Student: The target is a bacterial Lcl C-terminal domain-containing protein, possibly just one domain of it, and the binder is a 76-residue minibinder.

Target sequence: MANSAECAYKDNSDGTVSDSENDLQWSMRDSRQELGKWLNWDEASAYVKACNEQGYLGYNDWRLPTKSEVRSLFKNKEAYETIFLDLHQKKKRKVSNYQAGGESSFWTSETRYDSYAWKSYYPTGKEICVDQTVSTTGTSARLVRDL

Starting binder: QRSLEELRAELRRLQEEAQAAGMATPAIVARIMRVKEEMEAQGVKVEAEFDPKDRKLVAFEDFAEQLLTALVLHEQ

The predicted pose of the binder on its target:
Amino acid sequence: MANSAECAYKDNSDGTVSDSENDLQWSMRDSRQELGKWLNWDEASAYVKACNEQGYLGYNDWRLPTKSEVRSLFKNKEAYETIFLDLHQKKKRKVSNYQAGGESSFWTSETRYDSYAWKSYYPTGKEICVDQTVSTTGTSARLVRDL
Amino acid sequence: QRSLEELRAELRRLQEEAQAAGMATPAIVARIMRVKEEMEAQGVKVEAEFDPKDRKLVAFEDFAEQLLTALVLHEQ
């Protein structure tokens, strides 16, 4: 049985996870898990747009999280790993390595100047500001919406 | 000494070279350590550490990104 982990995270069993303390709803899977590839920030932004146009998981108001929202997600690292990663790790793997995810760094909606964007580095929670167009490994989009 | 803008450009070139090589070659490692030294000489606070024997791409990219972030924060 998935433990709700002493924080307000709840697996909605529809591909989303609710965080009632922050009034947020997260996608259970990140873009690496959905697409099988890592994204730069511009590509992450396009992924959000595509998900909204397609009604991903039944919603059209997805966005990238803020730095503060990712901070809250990683602040309770045990809960994050139990809810998001435990489901991922318990599944019997029949997929290629590039479909793996959940342990990635996550892009945020926050930018600096016209050309940089913030991401949050898993597992340490470090906040990193890098070029929007430069390819990186290990960074994906985990979508969020307001409840 | 190279300006902070030139050091940022060098970090970008090093990231591209490491990605093309699939690892941080010894020459790439020497160059990024020089960039860190030049940043520190200009008062940029760099708390990031790098193990020069760990030449995997993921470790190198993490270090390079921390240096880039230090440059962004220094300019605030």
């Amino acid at each position: 049985m998935a433990n709700s982990a002493e924080c307000a995270y709840k697996d909605n069993s529809d591909g989303t996870v609710s965080d009632s303390e922050n009034d947020l709803q997260w996608s259970m899977r990140d873009s690496r898990q959905e697409l099988g590839k890592w994204l730069n920030w511009d590509e992450a932004s396009a992924y959000v747009k595509a998900c909204n146009e397609q009604g991903y998981l039944g919603y059209n108001d997805w966005r990238l999280p803020t730095k503060s929202e990712v901070r809250s997600l990683f602040k309770n690292k045990e809960a994050y790993e139990t809810i998001f990663l435990d489901l991922h790790q318990k599944k019997k793997r029949k997929v290629s390595n590039y479909q793996a995810g959940g342990e990635s760094s996550f892009w945020t909606s926050e930018t600096r100047y016209d050309s940089y964007a913030w991401k949050s580095y898993y597992p340490t929670g470090k906040e990193i500001c890098v070029d929007q167009t430069v390819s990186t490994t290990g960074t994906s989009a985990r979508l969020v919406r307001d409840l | 000494q190279r300006s902070l803008e030139e050091l940022r450009a060098e970090l970008r070139r090093l990231q591209e070279e490491a990605q093309a090589a699939g690892m941080a070659t010894p020459a790439i490692v020497a160059r990024i350590m020089r960039v860190k030294e030049e940043m520190e000489a200009q008062g940029v606070k760099v708390e990031a550490e790098f193990d020069p024997k760990d030449r995997k791409l993921v470790a190198f990219e993490d270090f390079a990104e921390q240096l880039l972030t230090a440059l962004v924060l220094h300019e605030q």

Where do they meet?

Tutor: The site spans strands and neighboring loops of the target, roughly from R112 to T137, and the binder faces it with helices 1 and 3. Any residue numbered above 76 belongs to the target. All structures and binding outcomes here are computed predictions, not laboratory measurements.

Student: Each variant is compared with the baseline, the best design so far. What does E65L, in binder helix 3, do to the starting design?

Tutor: It comes out behind in the prediction. E65 forms a salt bridge with target K119 and rests against I128 and V130. Leucine cannot pair with that lysine, a likely reason for the drop, though the variant has no reliable placement to inspect.

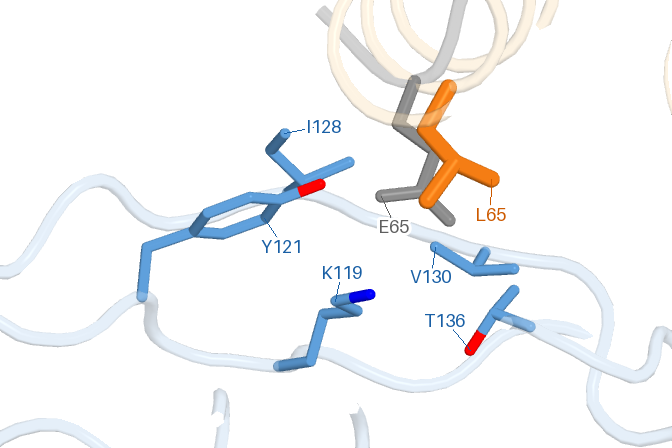
E65L near target K119, Y121, I128 and V130, with the old side chain gray, the new one orange and target residues blue. Only one of the repeated predictions is pictured each time, with dashes for its possible hydrogen bonds; the description keeps to bonds found in a majority of the models.

Student: What about L68Q, on the same helix?

Tutor: The prediction puts it ahead, and it becomes the baseline. L68 only grazes target C129, whereas Q68 lies against Y116 and hydrogen-bonds to the backbone of D131. An amide seems to suit this spot because it can satisfy an exposed backbone group. Binder Q15 and Q19 also gain contact with V134 and S135, respectively, while E65 leaves I128.

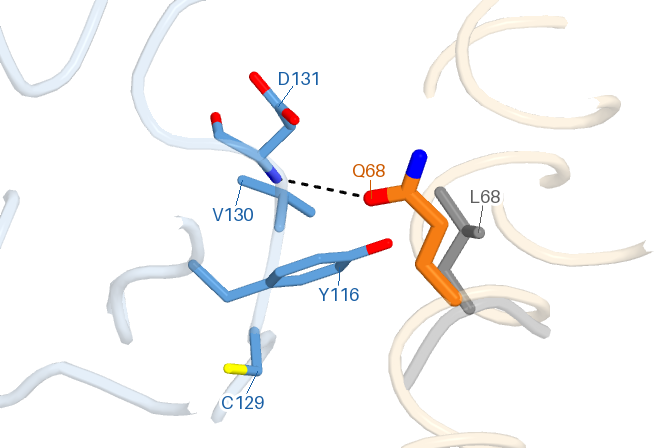
L68Q beside target Y116, C129, V130 and D131.

Student: How does Q19K fare, in helix 1?

Tutor: It comes out behind. Q19 touches target S135 and hydrogen-bonds to its backbone. Lysine may be a poorer partner there, but the modelled complex is too uncertain to show what it does.

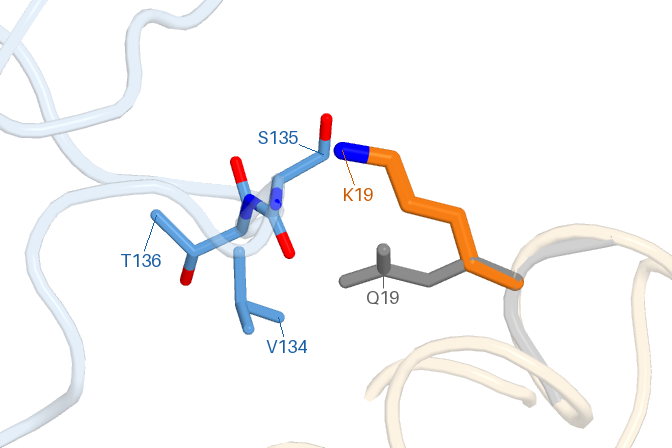
Q19K laid onto the earlier design's pose, near target V134, S135 and T136.

Student: And V72M, in helix 3?

Tutor: This variant falls behind in the prediction. V72 sits against target Y116 and C129. Methionine keeps both and reaches R112 and Y113, while binder D62 and E65 gain hydrogen bonds to Y121. These added contacts do not explain the loss.

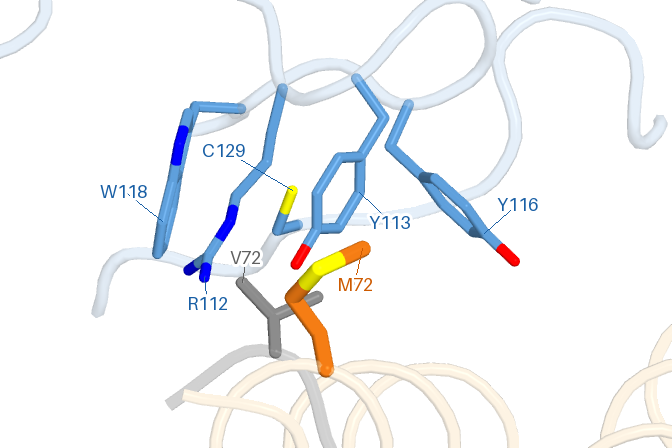
V72M among target R112, Y113, Y116, W118 and C129.

Student: What happens with T69M, a turn earlier?

Tutor: It comes out far behind, with no dependable binding arrangement. T69 fits against target W118 and I128 and hydrogen-bonds to the backbone of C129. Methionine is longer and has no hydroxyl, so it probably both crowds the strand and gives up that bond.

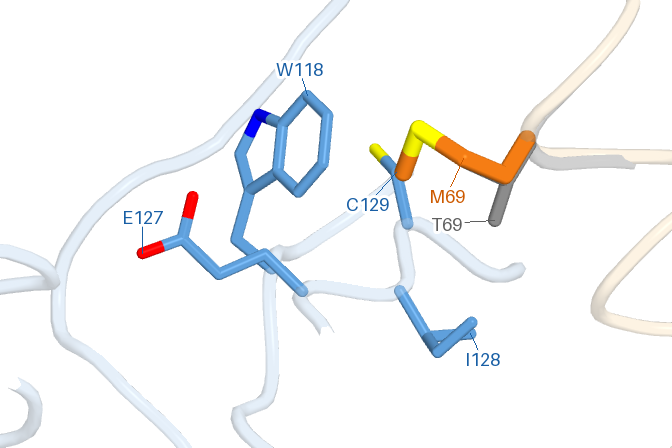
T69M laid onto the earlier design's pose, near target W118, E127, I128 and C129.

Student: How about V72Y?

Tutor: The prediction leaves it far behind. The space valine occupies beside target Y116 and C129 may be too tight for an aromatic ring. That is an inference, since the tyrosine variant cannot be placed with confidence.

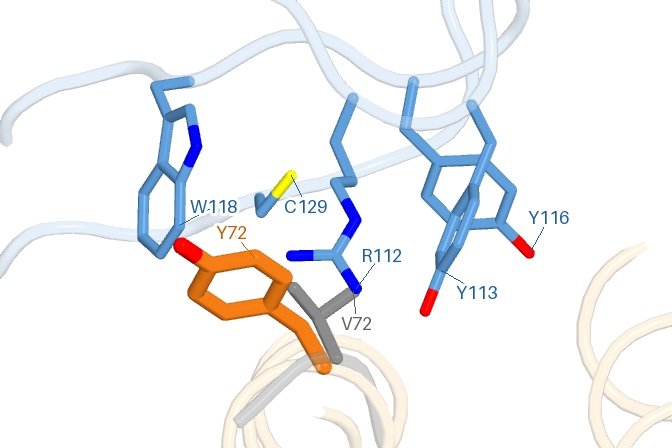
V72Y laid onto the earlier design's pose, among target R112, Y113, Y116, W118 and C129.

Student: Back in helix 1, what does R12K do?

Tutor: It comes out ahead and joins L68Q in the baseline. Like arginine, lysine makes a salt bridge with target D131, hydrogen-bonds to T133 and touches V134, and it also nestles against D131. The slimmer positive side chain may let the helices settle better: binder R8 now meets Y113, V72 meets W118, and E65 hydrogen-bonds to Y121, although V58 loses Y98.

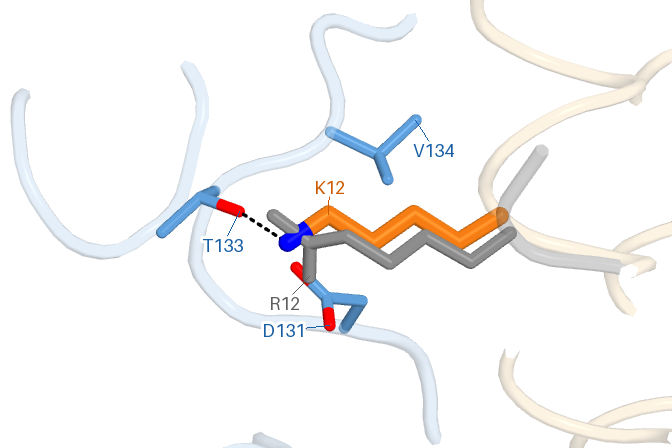
R12K beside target D131, T133 and V134.

Student: With K12 in place, what comes of Q19K?

Tutor: Here it lands far behind in the prediction. Glutamine's hydrogen bond to the backbone of target S135 gives way to a lysine bond to the same residue. Binder V58 gains T137, but R8 loses Y113, Q68 loses Y116 and T69 loses W118. The cost may therefore be spread across the interface.

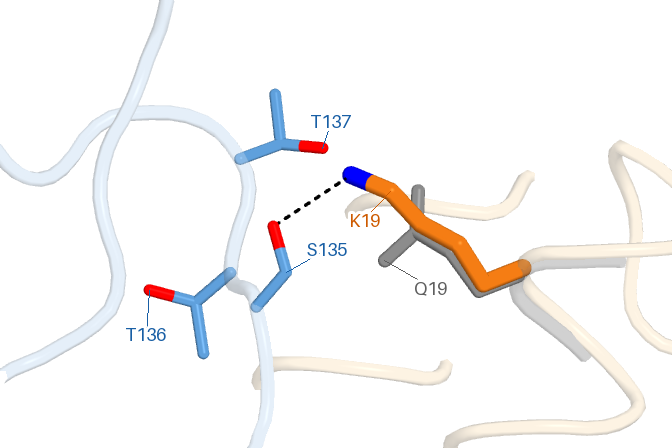
Q19K beside target S135, T136 and T137.

Student: And E75V, near the end of helix 3?

Tutor: That one comes out behind. E75 hydrogen-bonds to target Y113, which valine merely brushes, and the contacts of binder R8 with Y113 and V72 with W118 disappear. The polar bond plausibly helps hold this end of the helix in place.

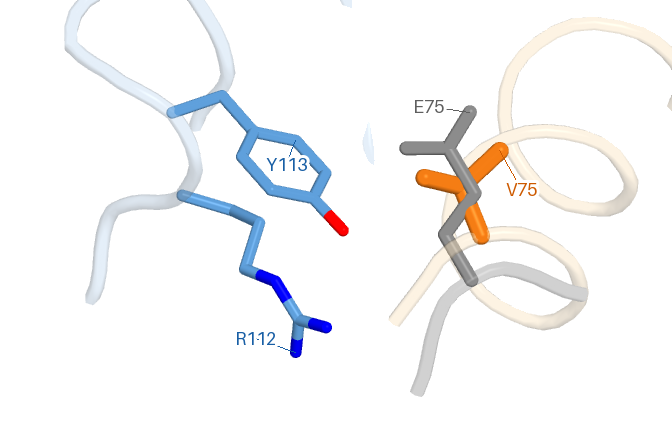
E75V near target R112 and Y113.

Student: What about E16L, in helix 1?

Tutor: It comes out ahead in the prediction and is carried forward with L68Q and R12K. Glutamate hardly reaches target V134, while leucine settles against it. Covering a nonpolar valine with another nonpolar side chain apparently outweighs the loss of binder E61's hydrogen bond to the T137 backbone.

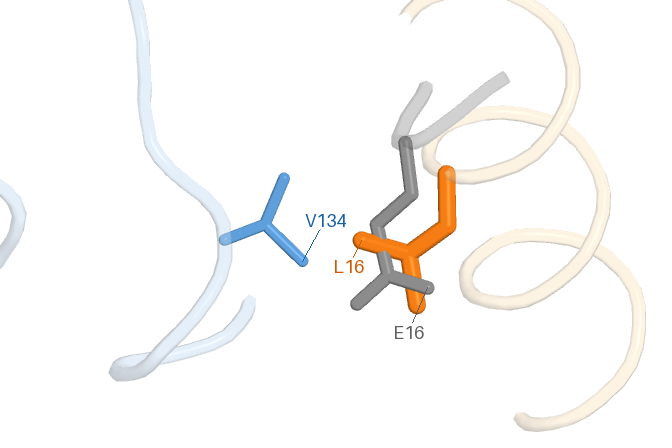
E16L beside target V134.

Student: How does V72M do on this baseline?

Tutor: It ends up far behind. V72 is now surrounded by target R112, Y113, Y116, W118 and C129. M72 keeps Y113, Y116 and C129 and bonds to R112 through its own backbone, but loses W118, while binder Q68 loses V130. Compact valine seems to match this hollow better than a long chain.

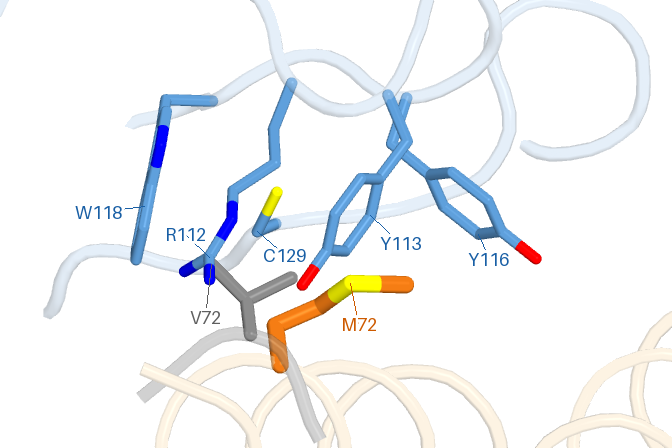
V72M with target R112, Y113, Y116, W118 and C129.

Student: What if the binder takes Q68R?

Tutor: It comes out far behind in the prediction, and its placement is uncertain. Q68 lies against target Y116 and V130 and bonds to the D131 backbone. Arginine can donate hydrogen bonds too, but its length and charge may not fit where the neutral amide does.

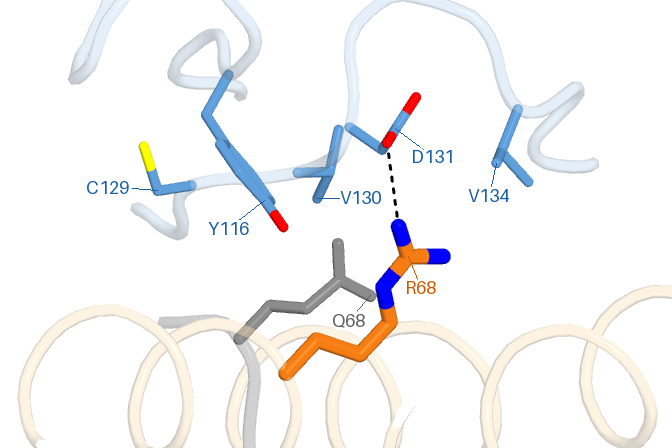
Q68R near target Y116, C129, V130, D131 and V134.

Student: And K12E?

Tutor: The prediction puts it far behind. Lysine's links to target D131, T133 and V134 vanish, and glutamate finds no lasting partner, probably because D131 repels it. The binder shifts: L73 meets W118, but R8 leaves Y113, and both Q15 and L16 leave V134.

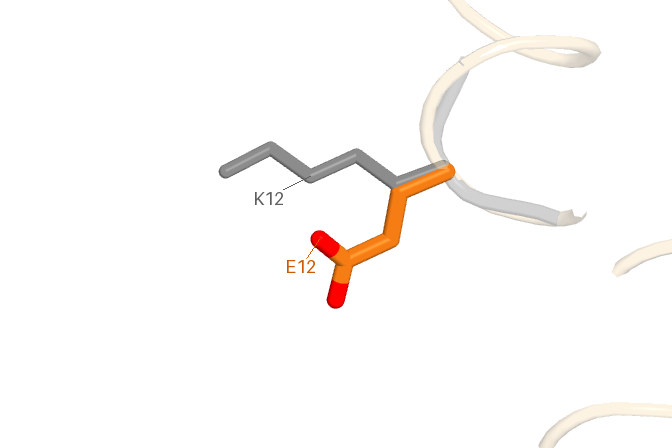
K12E with the old binder laid onto the new pose and no target residue close enough to draw.

Student: What does L16A do?

Tutor: It comes out behind. Leucine covers target V134, whereas alanine scarcely reaches it, much like the original glutamate. This suggests that leucine contributes real nonpolar contact beyond simply removing a charge.

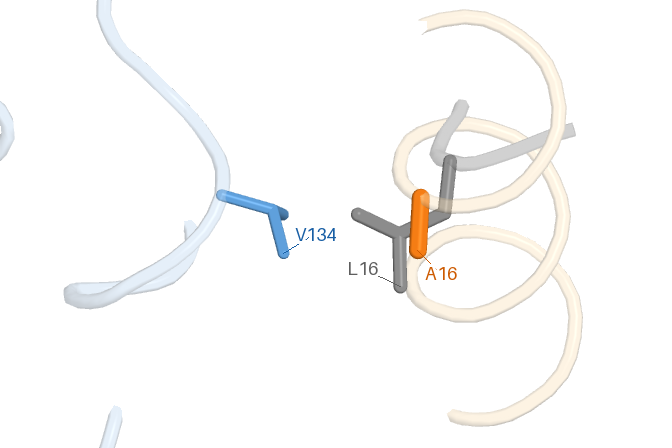
L16A beside target V134.

Student: How does V72N compare with the baseline?

Tutor: It trails in the prediction. Asparagine stays against target Y116 and C129, hydrogen-bonds to the C129 backbone and bonds to R112 through its own backbone, but lacks valine's contacts with Y113 and W118. Binder L73 picks up W118, while R8 and Q68 lose Y116 and E75 loses its bond to Y113. The new polar bonds seem not to repay a poorer fit among the rings.

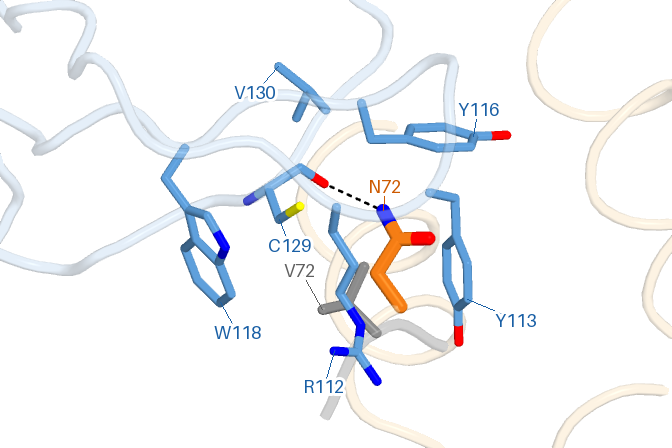
V72N among target R112, Y113, Y116, W118 and C129.

Student: What about L16F?

Tutor: That variant comes out far behind. Phenylalanine touches target V134 just as leucine does, but binder K12 loses V134 and Q68 loses its bond to the D131 backbone. The larger ring may keep its own contact at the expense of others.

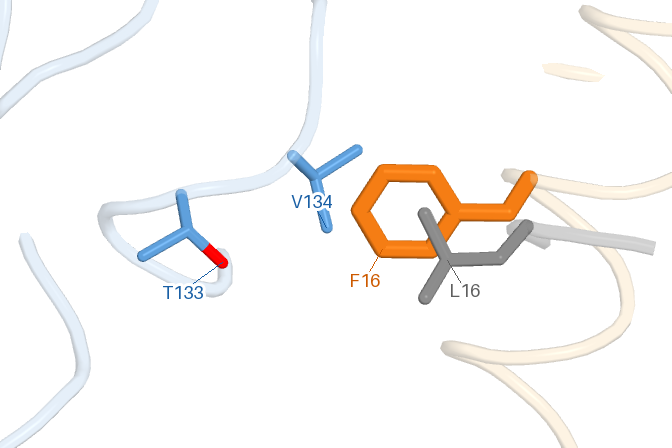
L16F near target T133 and V134.

Student: And E65I, in helix 3?

Tutor: It falls far behind in the prediction. Isoleucine keeps target V130 and adds I128, but gives up the salt bridge with K119 and the hydrogen bond to Y121. Binder L16 also loses V134. Together with E65L, this suggests that nonpolar contact cannot replace the carboxylate here.

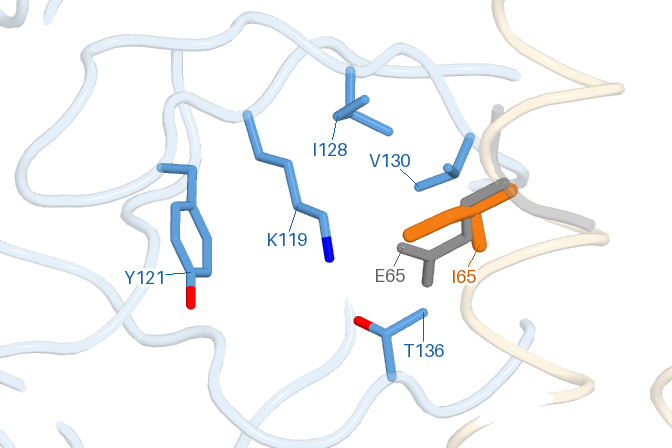
E65I near target K119, Y121, I128 and V130.

Student: What happens with Q66E, next door?

Tutor: It comes out far behind. Glutamine's hydrogen bond to target K126 becomes a salt bridge, but the binder shifts, with L16 losing V134 and Q68 losing V130. A charge pair that looks attractive locally may favor an arrangement that suits the rest of the interface less well.

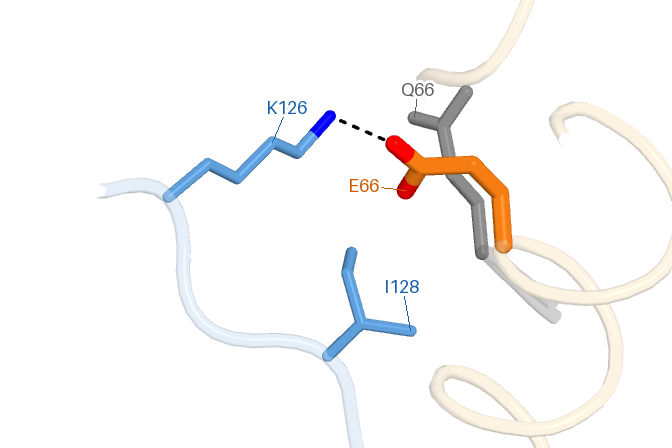
Q66E beside target K126 and I128.

Student: Which design is best overall?

Tutor: The one carrying R12K, E16L and L68Q. It comes out far ahead of the start in the prediction, with a confidently modelled interface.

Final binder: QRSLEELRAELKRLQLEAQAAGMATPAIVARIMRVKEEMEAQGVKVEAEFDPKDRKLVAFEDFAEQLQTALVLHEQ

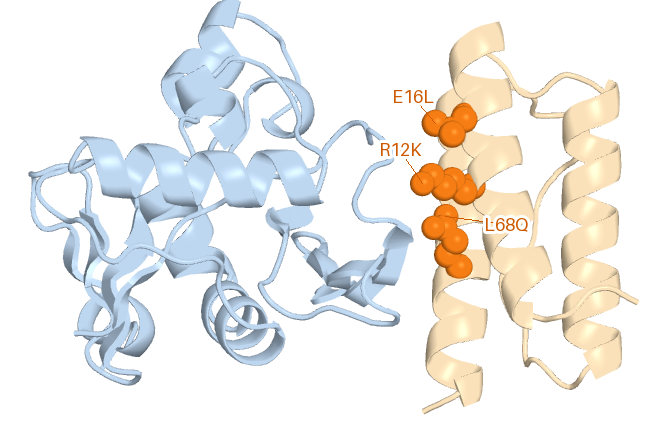
The whole final complex, with the target pale blue, the binder pale orange and the side chains that differ from the start as orange spheres.

Student: So what does this target want from a binder?

Tutor: On binder helix 3, the predictions favor neutral polar side chains that bond to the target's backbone: Q68 to D131 and T69 to C129. They also favor negative E65 facing K119 and Y121, neutral Q66 facing K126, compact V72 among Y113, Y116 and W118, and E75 bonding to Y113.

On helix 1, they favor a positive residue at 12 opposite target D131, lysine more than arginine, and a medium-sized nonpolar residue at 16 against V134, where leucine beats both alanine and phenylalanine. Binder R8 and Q15 add contacts, though no variant tests them.

The predictions argue against a negative charge at 12 or 66, lysine at 19, arginine at 68, nonpolar replacements at 65, 69 or 75, and larger or polar residues at 72. An extra contact or salt bridge appears useful only when the rest of the interface stays well seated.